Substitutions in a minibinder against an HMA domain-containing protein

The target is an HMA domain-containing protein from Microvirga.

Target sequence: MNRFQADNLFRIPKMMCASCVAALTSALHALDGVAHVEANLMARTVRVVSRHYESALLRTLREAGFPAEPVLQPLG

Starting binder sequence: SPKLYRIAENRIPNILGPAAEEAFGKNPPSKKELIKALKAAIKLLEAIVKGKKVKSKAKRRIKRRLKKAYSRKYIKALIKHLKEILKELEKQ

The structures described here are models, and every effect on binding comes from computation rather than experiment.

In the starting design, which serves as the current lead, binder Tyr74 in helix 5 hydrogen-bonds to target Glu54 and rests against Pro70 and Leu72. What's the likely effect of Tyr74 to Lys? Likely a loss in binding. The variant cannot be placed reliably on the target. Lysine could pair with glutamate, but its thin, flexible chain is probably a poor replacement for a ring lying against proline and leucine.

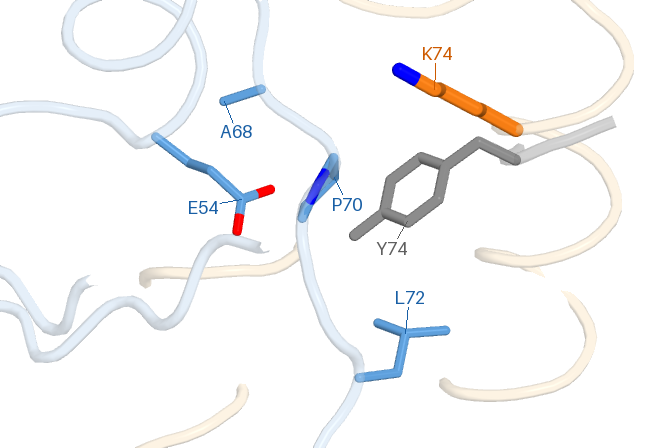
Tyr74 to Lys, overlaid on the earlier pose with target Glu54, Ala68, Pro70 and Leu72, shows the old side chain in gray, the new one in orange and target residues in blue. Each close-up shows one of several predicted models, with close polar atoms joined by dashes; the text follows the consensus of the predictions, so the two can differ.

Binder Pro18 in helix 2 lies against target Tyr53, and Glu84 in helix 5 grazes target Leu75. Do Pro18 to Met and Glu84 to Lys give better affinity than the current lead has? No, predicted affinity is poorer, and the binding arrangement is uncertain. Losing proline's rigidity or reversing the charge at 84 could each be responsible.

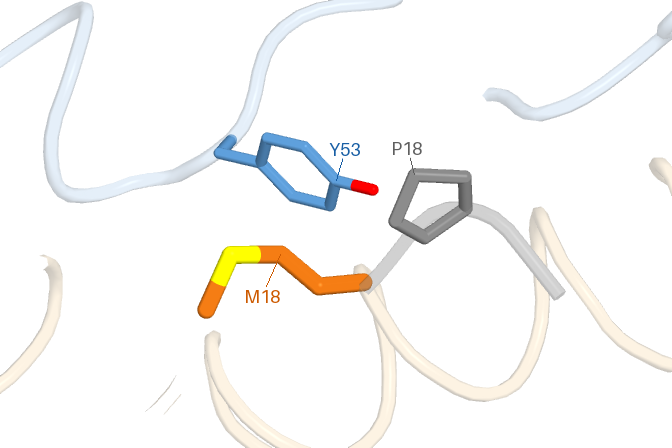
Pro18 to Met is overlaid on the earlier pose beside target Tyr53.

Binder Arg11 in helix 1 forms a salt bridge with target Glu54, while Leu78 in helix 5 just reaches target Leu72. Is the variant with Arg11 to Glu and Leu78 to Phe worth pursuing for binding? No, it is predicted to bind worse, with no dependable placement. Glutamate may repel the target's Glu54, although crowding by phenylalanine is also possible.

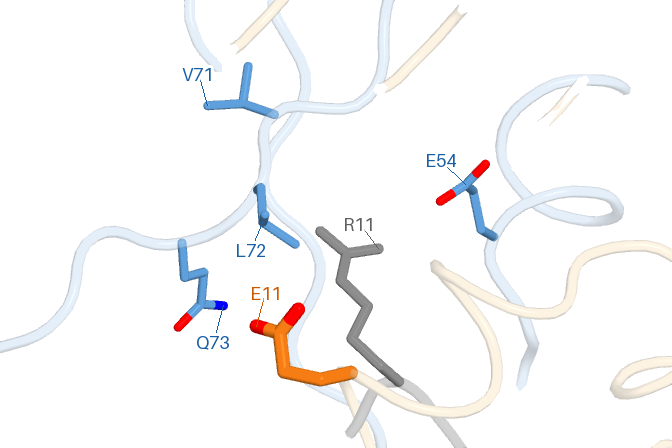
Arg11 to Glu is shown with target Glu54, Val71, Leu72 and Gln73.

Binder Arg11 and Tyr74 both make polar contacts with target Glu54, and the tyrosine also covers Pro70 and Leu72. What's the likely effect of Arg11 to Ile with Tyr74 to Gln? Likely weaker binding. The model finds no convincing complex. Isoleucine cannot form a salt bridge and glutamine lacks a ring, so either change may contribute.

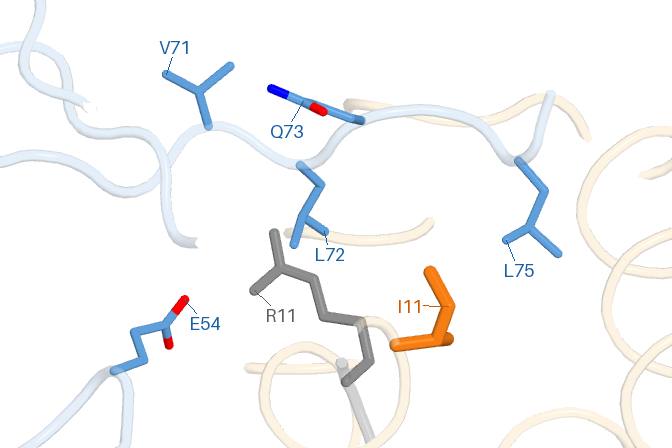
Arg11 to Ile is shown with target Glu54, Val71, Leu72, Gln73 and Leu75.

Binder Tyr70, in the loop before helix 5, hydrogen-bonds to target Glu54 and leans on it and Leu58. Binder Ala77 lightly contacts target Leu72. Do Tyr70 to Lys and Ala77 to Leu improve on the current lead's affinity? No, computed affinity falls, and the pose is unresolved. The pair may remove useful aromatic surface or add bulk where there is little room.

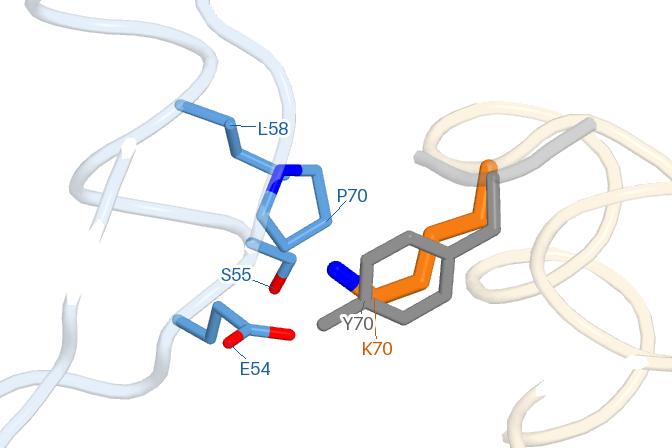
Tyr70 to Lys is overlaid on the earlier pose with target Glu54, Ser55, Leu58 and Pro70.

In binder helix 5, His81 sits against target Leu72 and Leu75, and Ile85 also meets Leu75. Is the variant with His81 to Ala and Ile85 to Leu worth pursuing? No, it is expected to bind worse, and its position on the target is unclear. Alanine may be too short to cover the leucines, but this pair alone cannot assign the cause.

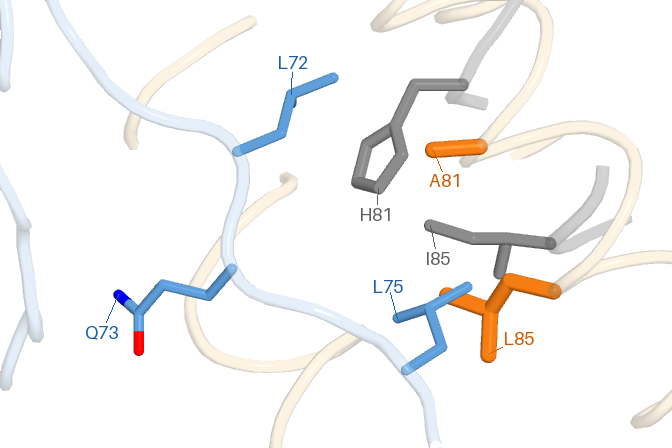
His81 to Ala and Ile85 to Leu are shown with target Leu72, Gln73 and Leu75.

Binder Glu21 in helix 2 touches target Phe4 and Tyr53 and hydrogen-bonds to the latter, while His81 covers target Leu72 and Leu75. What's the likely effect of Glu21 to Asp with His81 to Gln? Likely no real change in binding. The shorter Asp21 keeps the hydrogen bond but loses the packing. Gln81 retains both leucines and adds a hydrogen bond to the backbone of target Gln73. Elsewhere, binder Lys3 and Glu84 engage target Leu75 and binder Pro13 meets target Tyr53, but the Arg11 salt bridge and binder Asn10's contact with target Ala6 disappear. Gains and losses seem to cancel, and the current lead stays.

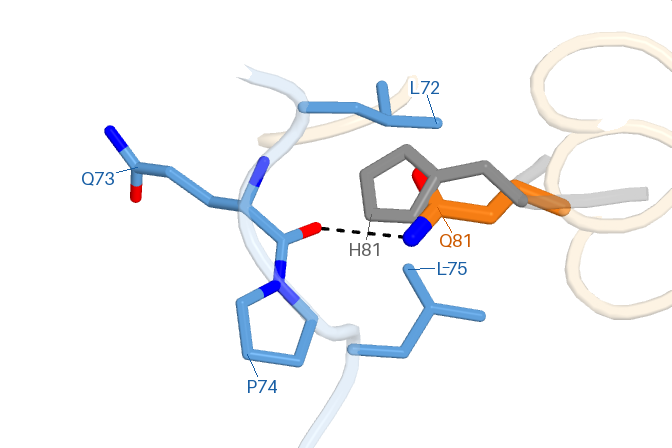
His81 to Gln is shown with target Leu72, Gln73, Pro74 and Leu75.

Binder Glu21 contacts target Phe4 and Tyr53, and binder Tyr70 contacts target Glu54 and Leu58. Do Glu21 to Asn and Tyr70 to Arg give better affinity than the current lead has? No, modelled affinity is poorer, and no trustworthy pose emerges. Both variants that make position 70 basic fare worse, suggesting that its ring matters, though each carries another substitution.

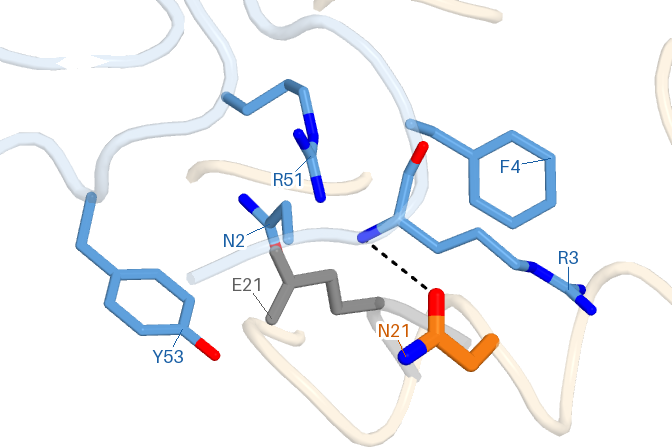
Glu21 to Asn is shown with target Asn2, Arg3, Phe4, Arg51 and Tyr53.

Binder Gly17, in the loop before helix 2, hydrogen-bonds through its backbone to target Tyr53. Is the Gly17 to Ala variant worth pursuing? Not for binding, which is predicted to be about unchanged. The new methyl group rests on Tyr53 in place of the hydrogen bond, and binder Glu21 loses touch with target Phe4. This looks like an even trade, and glycine stays.

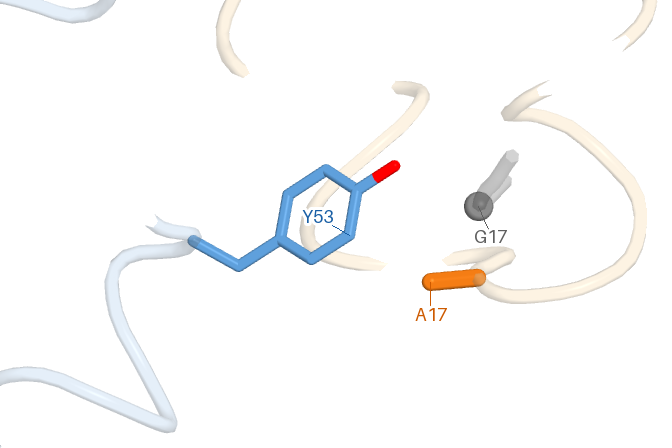
Gly17 to Ala is shown beside target Tyr53.

Binder Ile85 in helix 5 lies against target Leu75. What's the likely effect of Ile85 to Leu alone? Likely a gain in binding, and this variant becomes the current lead. Leu85 touches the same residue, so the contacts do not explain the gain. Leucine generally suits a helix better and may fit Leu75 more closely. The result also points to His81 to Ala as the cause of the earlier pair's loss.

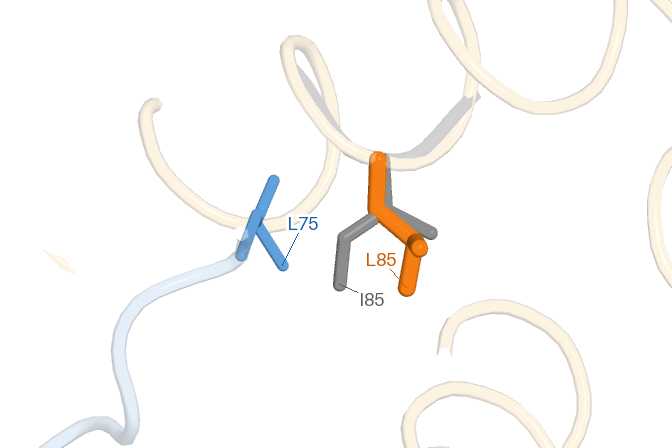
Ile85 to Leu is shown beside target Leu75.

Binder Leu4 in helix 1 and Leu85 in helix 5 both contact target Leu75. Do Leu4 to Tyr and Leu85 to Phe raise affinity above the current lead's? No, predicted affinity drops, and the variant has no well-defined place on the target. One or both rings may be too bulky for the space around Leu75.

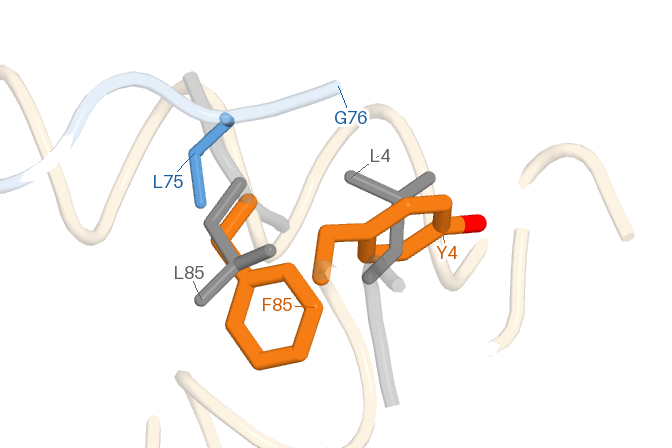
Leu85 to Phe and Leu4 to Tyr are shown with target Leu75 and Gly76.

In the current lead, binder Tyr74 rests on target Pro70 and Leu72, and binder His81 on target Leu72 and Leu75. Is the variant with Tyr74 to Gln and His81 to Leu worth pursuing? No, it is predicted to bind far worse, and the model cannot settle on a complex. Both rings flanking Leu72 are removed together, which may explain the size of the loss.

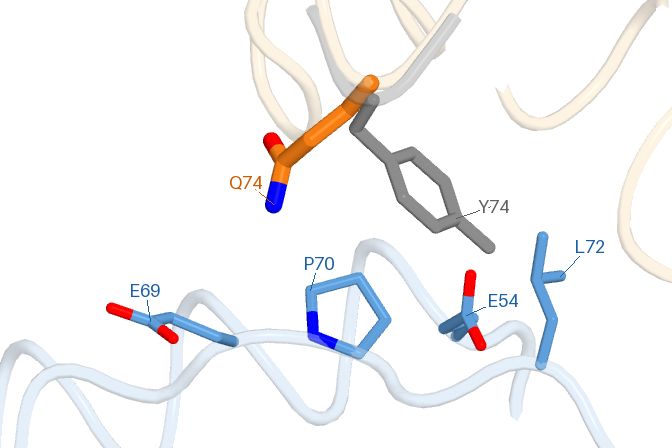
Tyr74 to Gln is overlaid on the earlier pose with target Glu54, Glu69, Pro70 and Leu72.

With Leu85 in place, binder Tyr74 contacts target Pro70 and Leu72 without its original hydrogen bond to Glu54. What's the likely effect of Tyr74 to Lys in this setting? Likely a loss in binding, again with an uncertain pose. With no hydrogen bond to lose, the result suggests that tyrosine's main contribution is its broad, flat ring.

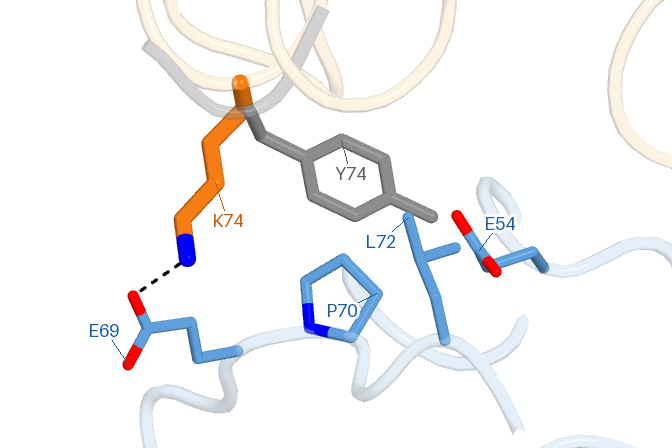
Tyr74 to Lys is shown with target Glu54, Glu69, Pro70 and Leu72.

Binder Asn10 in helix 1 touches target Asp7 and hydrogen-bonds to its backbone, while binder Leu44 in helix 3 makes no lasting target contact. Do Asn10 to Met and Leu44 to Ile give better affinity than the current lead has? Yes, predicted affinity is better, and both are carried forward. Met10 only brushes target Asp7 and Gln73, Ile44 stays off the interface, and binder Glu21 no longer lies against target Tyr53. These contacts do not account for the gain, and neither substitution can be credited alone.

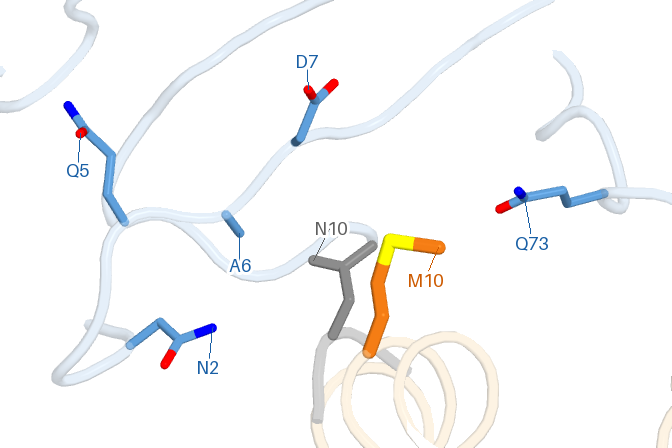
Asn10 to Met is shown with target Asn2, Gln5, Ala6, Asp7 and Gln73.

Binder Tyr5 in helix 1 has no regular contact with the target, and Gly25 in helix 2 grazes target Arg3. Is the variant with Tyr5 to Ser and Gly25 to Leu worth pursuing? Yes, it is predicted to bind far better and becomes the current lead. The binder shifts on the target. Ser5 remains out of contact, while Leu25 nestles against target Met1, Asn2 and Tyr53. Binder Arg6 and Glu9 now reach target Phe4, and Glu9 forms a salt bridge with target Arg3. In exchange, binder Lys3, Leu4 and Ile7 lose their contacts with target Pro74, Leu75 and Gln73, respectively. Leucine plausibly supplies a hydrophobic anchor that glycine cannot, though Ser5 may also favor the new pose.

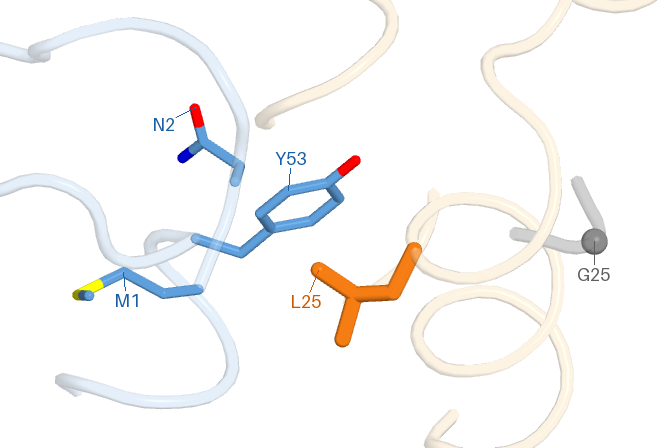
Gly25 to Leu is shown with target Met1, Asn2 and Tyr53, with the old binder overlaid on the new pose.

Neither binder Lys63 in helix 4 nor Glu88 in helix 5 keeps up any contact with the target. What's the likely effect of Lys63 to Ala with Glu88 to Ala? Likely a large loss in binding, so the current lead stays. The alanines make no lasting contact either, yet binder Glu9 loses target Phe4, and binder Leu25 loses target Met1 and Asn2. The effect appears indirect, and the contacts do not reveal how it arises.

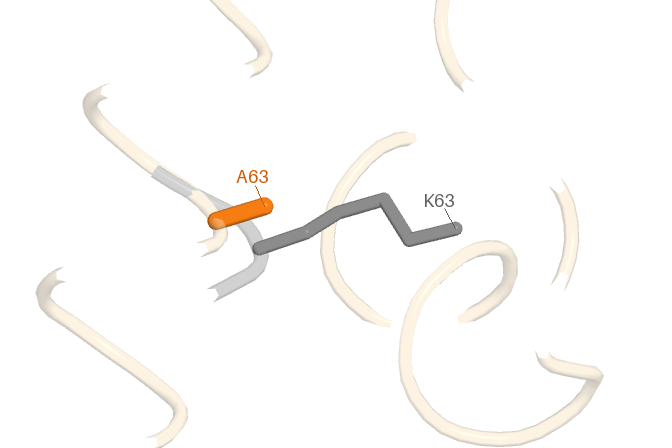
Lys63 to Ala is shown with no target residue close enough to be drawn.

The best design overall carries Tyr5 to Ser, Asn10 to Met, Gly25 to Leu, Leu44 to Ile and Ile85 to Leu. It is predicted to bind far better than the starting design, with a confidently modelled interface.

Final binder sequence: SPKLSRIAEMRIPNILGPAAEEAFLKNPPSKKELIKALKAAIKILEAIVKGKKVKSKAKRRIKRRLKKAYSRKYIKALIKHLKELLKELEKQ

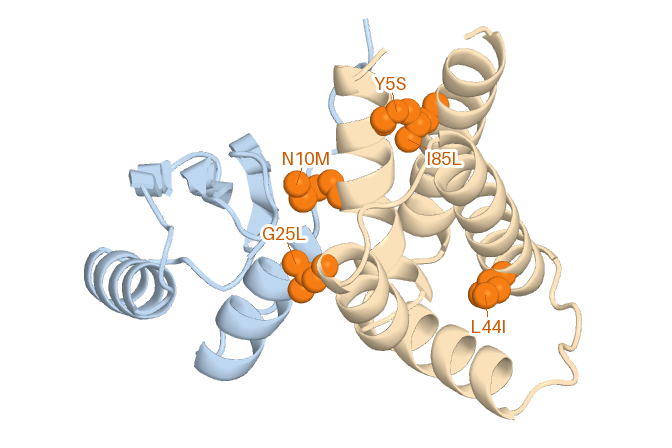
The whole final complex has the target in pale blue, the binder in pale orange and the side chains that differ from the start as orange spheres.

The predictions favor a binder that covers two largely hydrophobic patches on this target. One centers on target Phe4 and Tyr53, near the N-terminus. In the final pose, binder Met10 touches both, Arg6 meets Phe4, and Pro13, Phe24 and Leu25 gather around Tyr53, with Leu25 extending to Met1 and Asn2. Nonpolar side chains appear to suit positions 10 and 25, although each arrives with a partner substitution.

The other patch comprises target Pro70, Leu72 and Leu75. Here the predictions favor tyrosine at binder position 74, probably also at 70, a side chain the size of histidine or glutamine at 81, and leucine at 85, supported by Ile7 and Leu78. Complementary charges accompany this packing: binder Glu9 pairs with target Arg3, binder Arg11 with target Glu54, and binder Glu21 with target Arg59.

The predictions argue against replacing either tyrosine with a flexible polar chain, shrinking position 81 to alanine, or putting aromatic rings at both 4 and 85. Variants that replace Arg11 also fare worse, though neither isolates that change. Finally, they favor keeping Lys63 and Glu88, since removing both is costly in the model even though they lie outside the interface.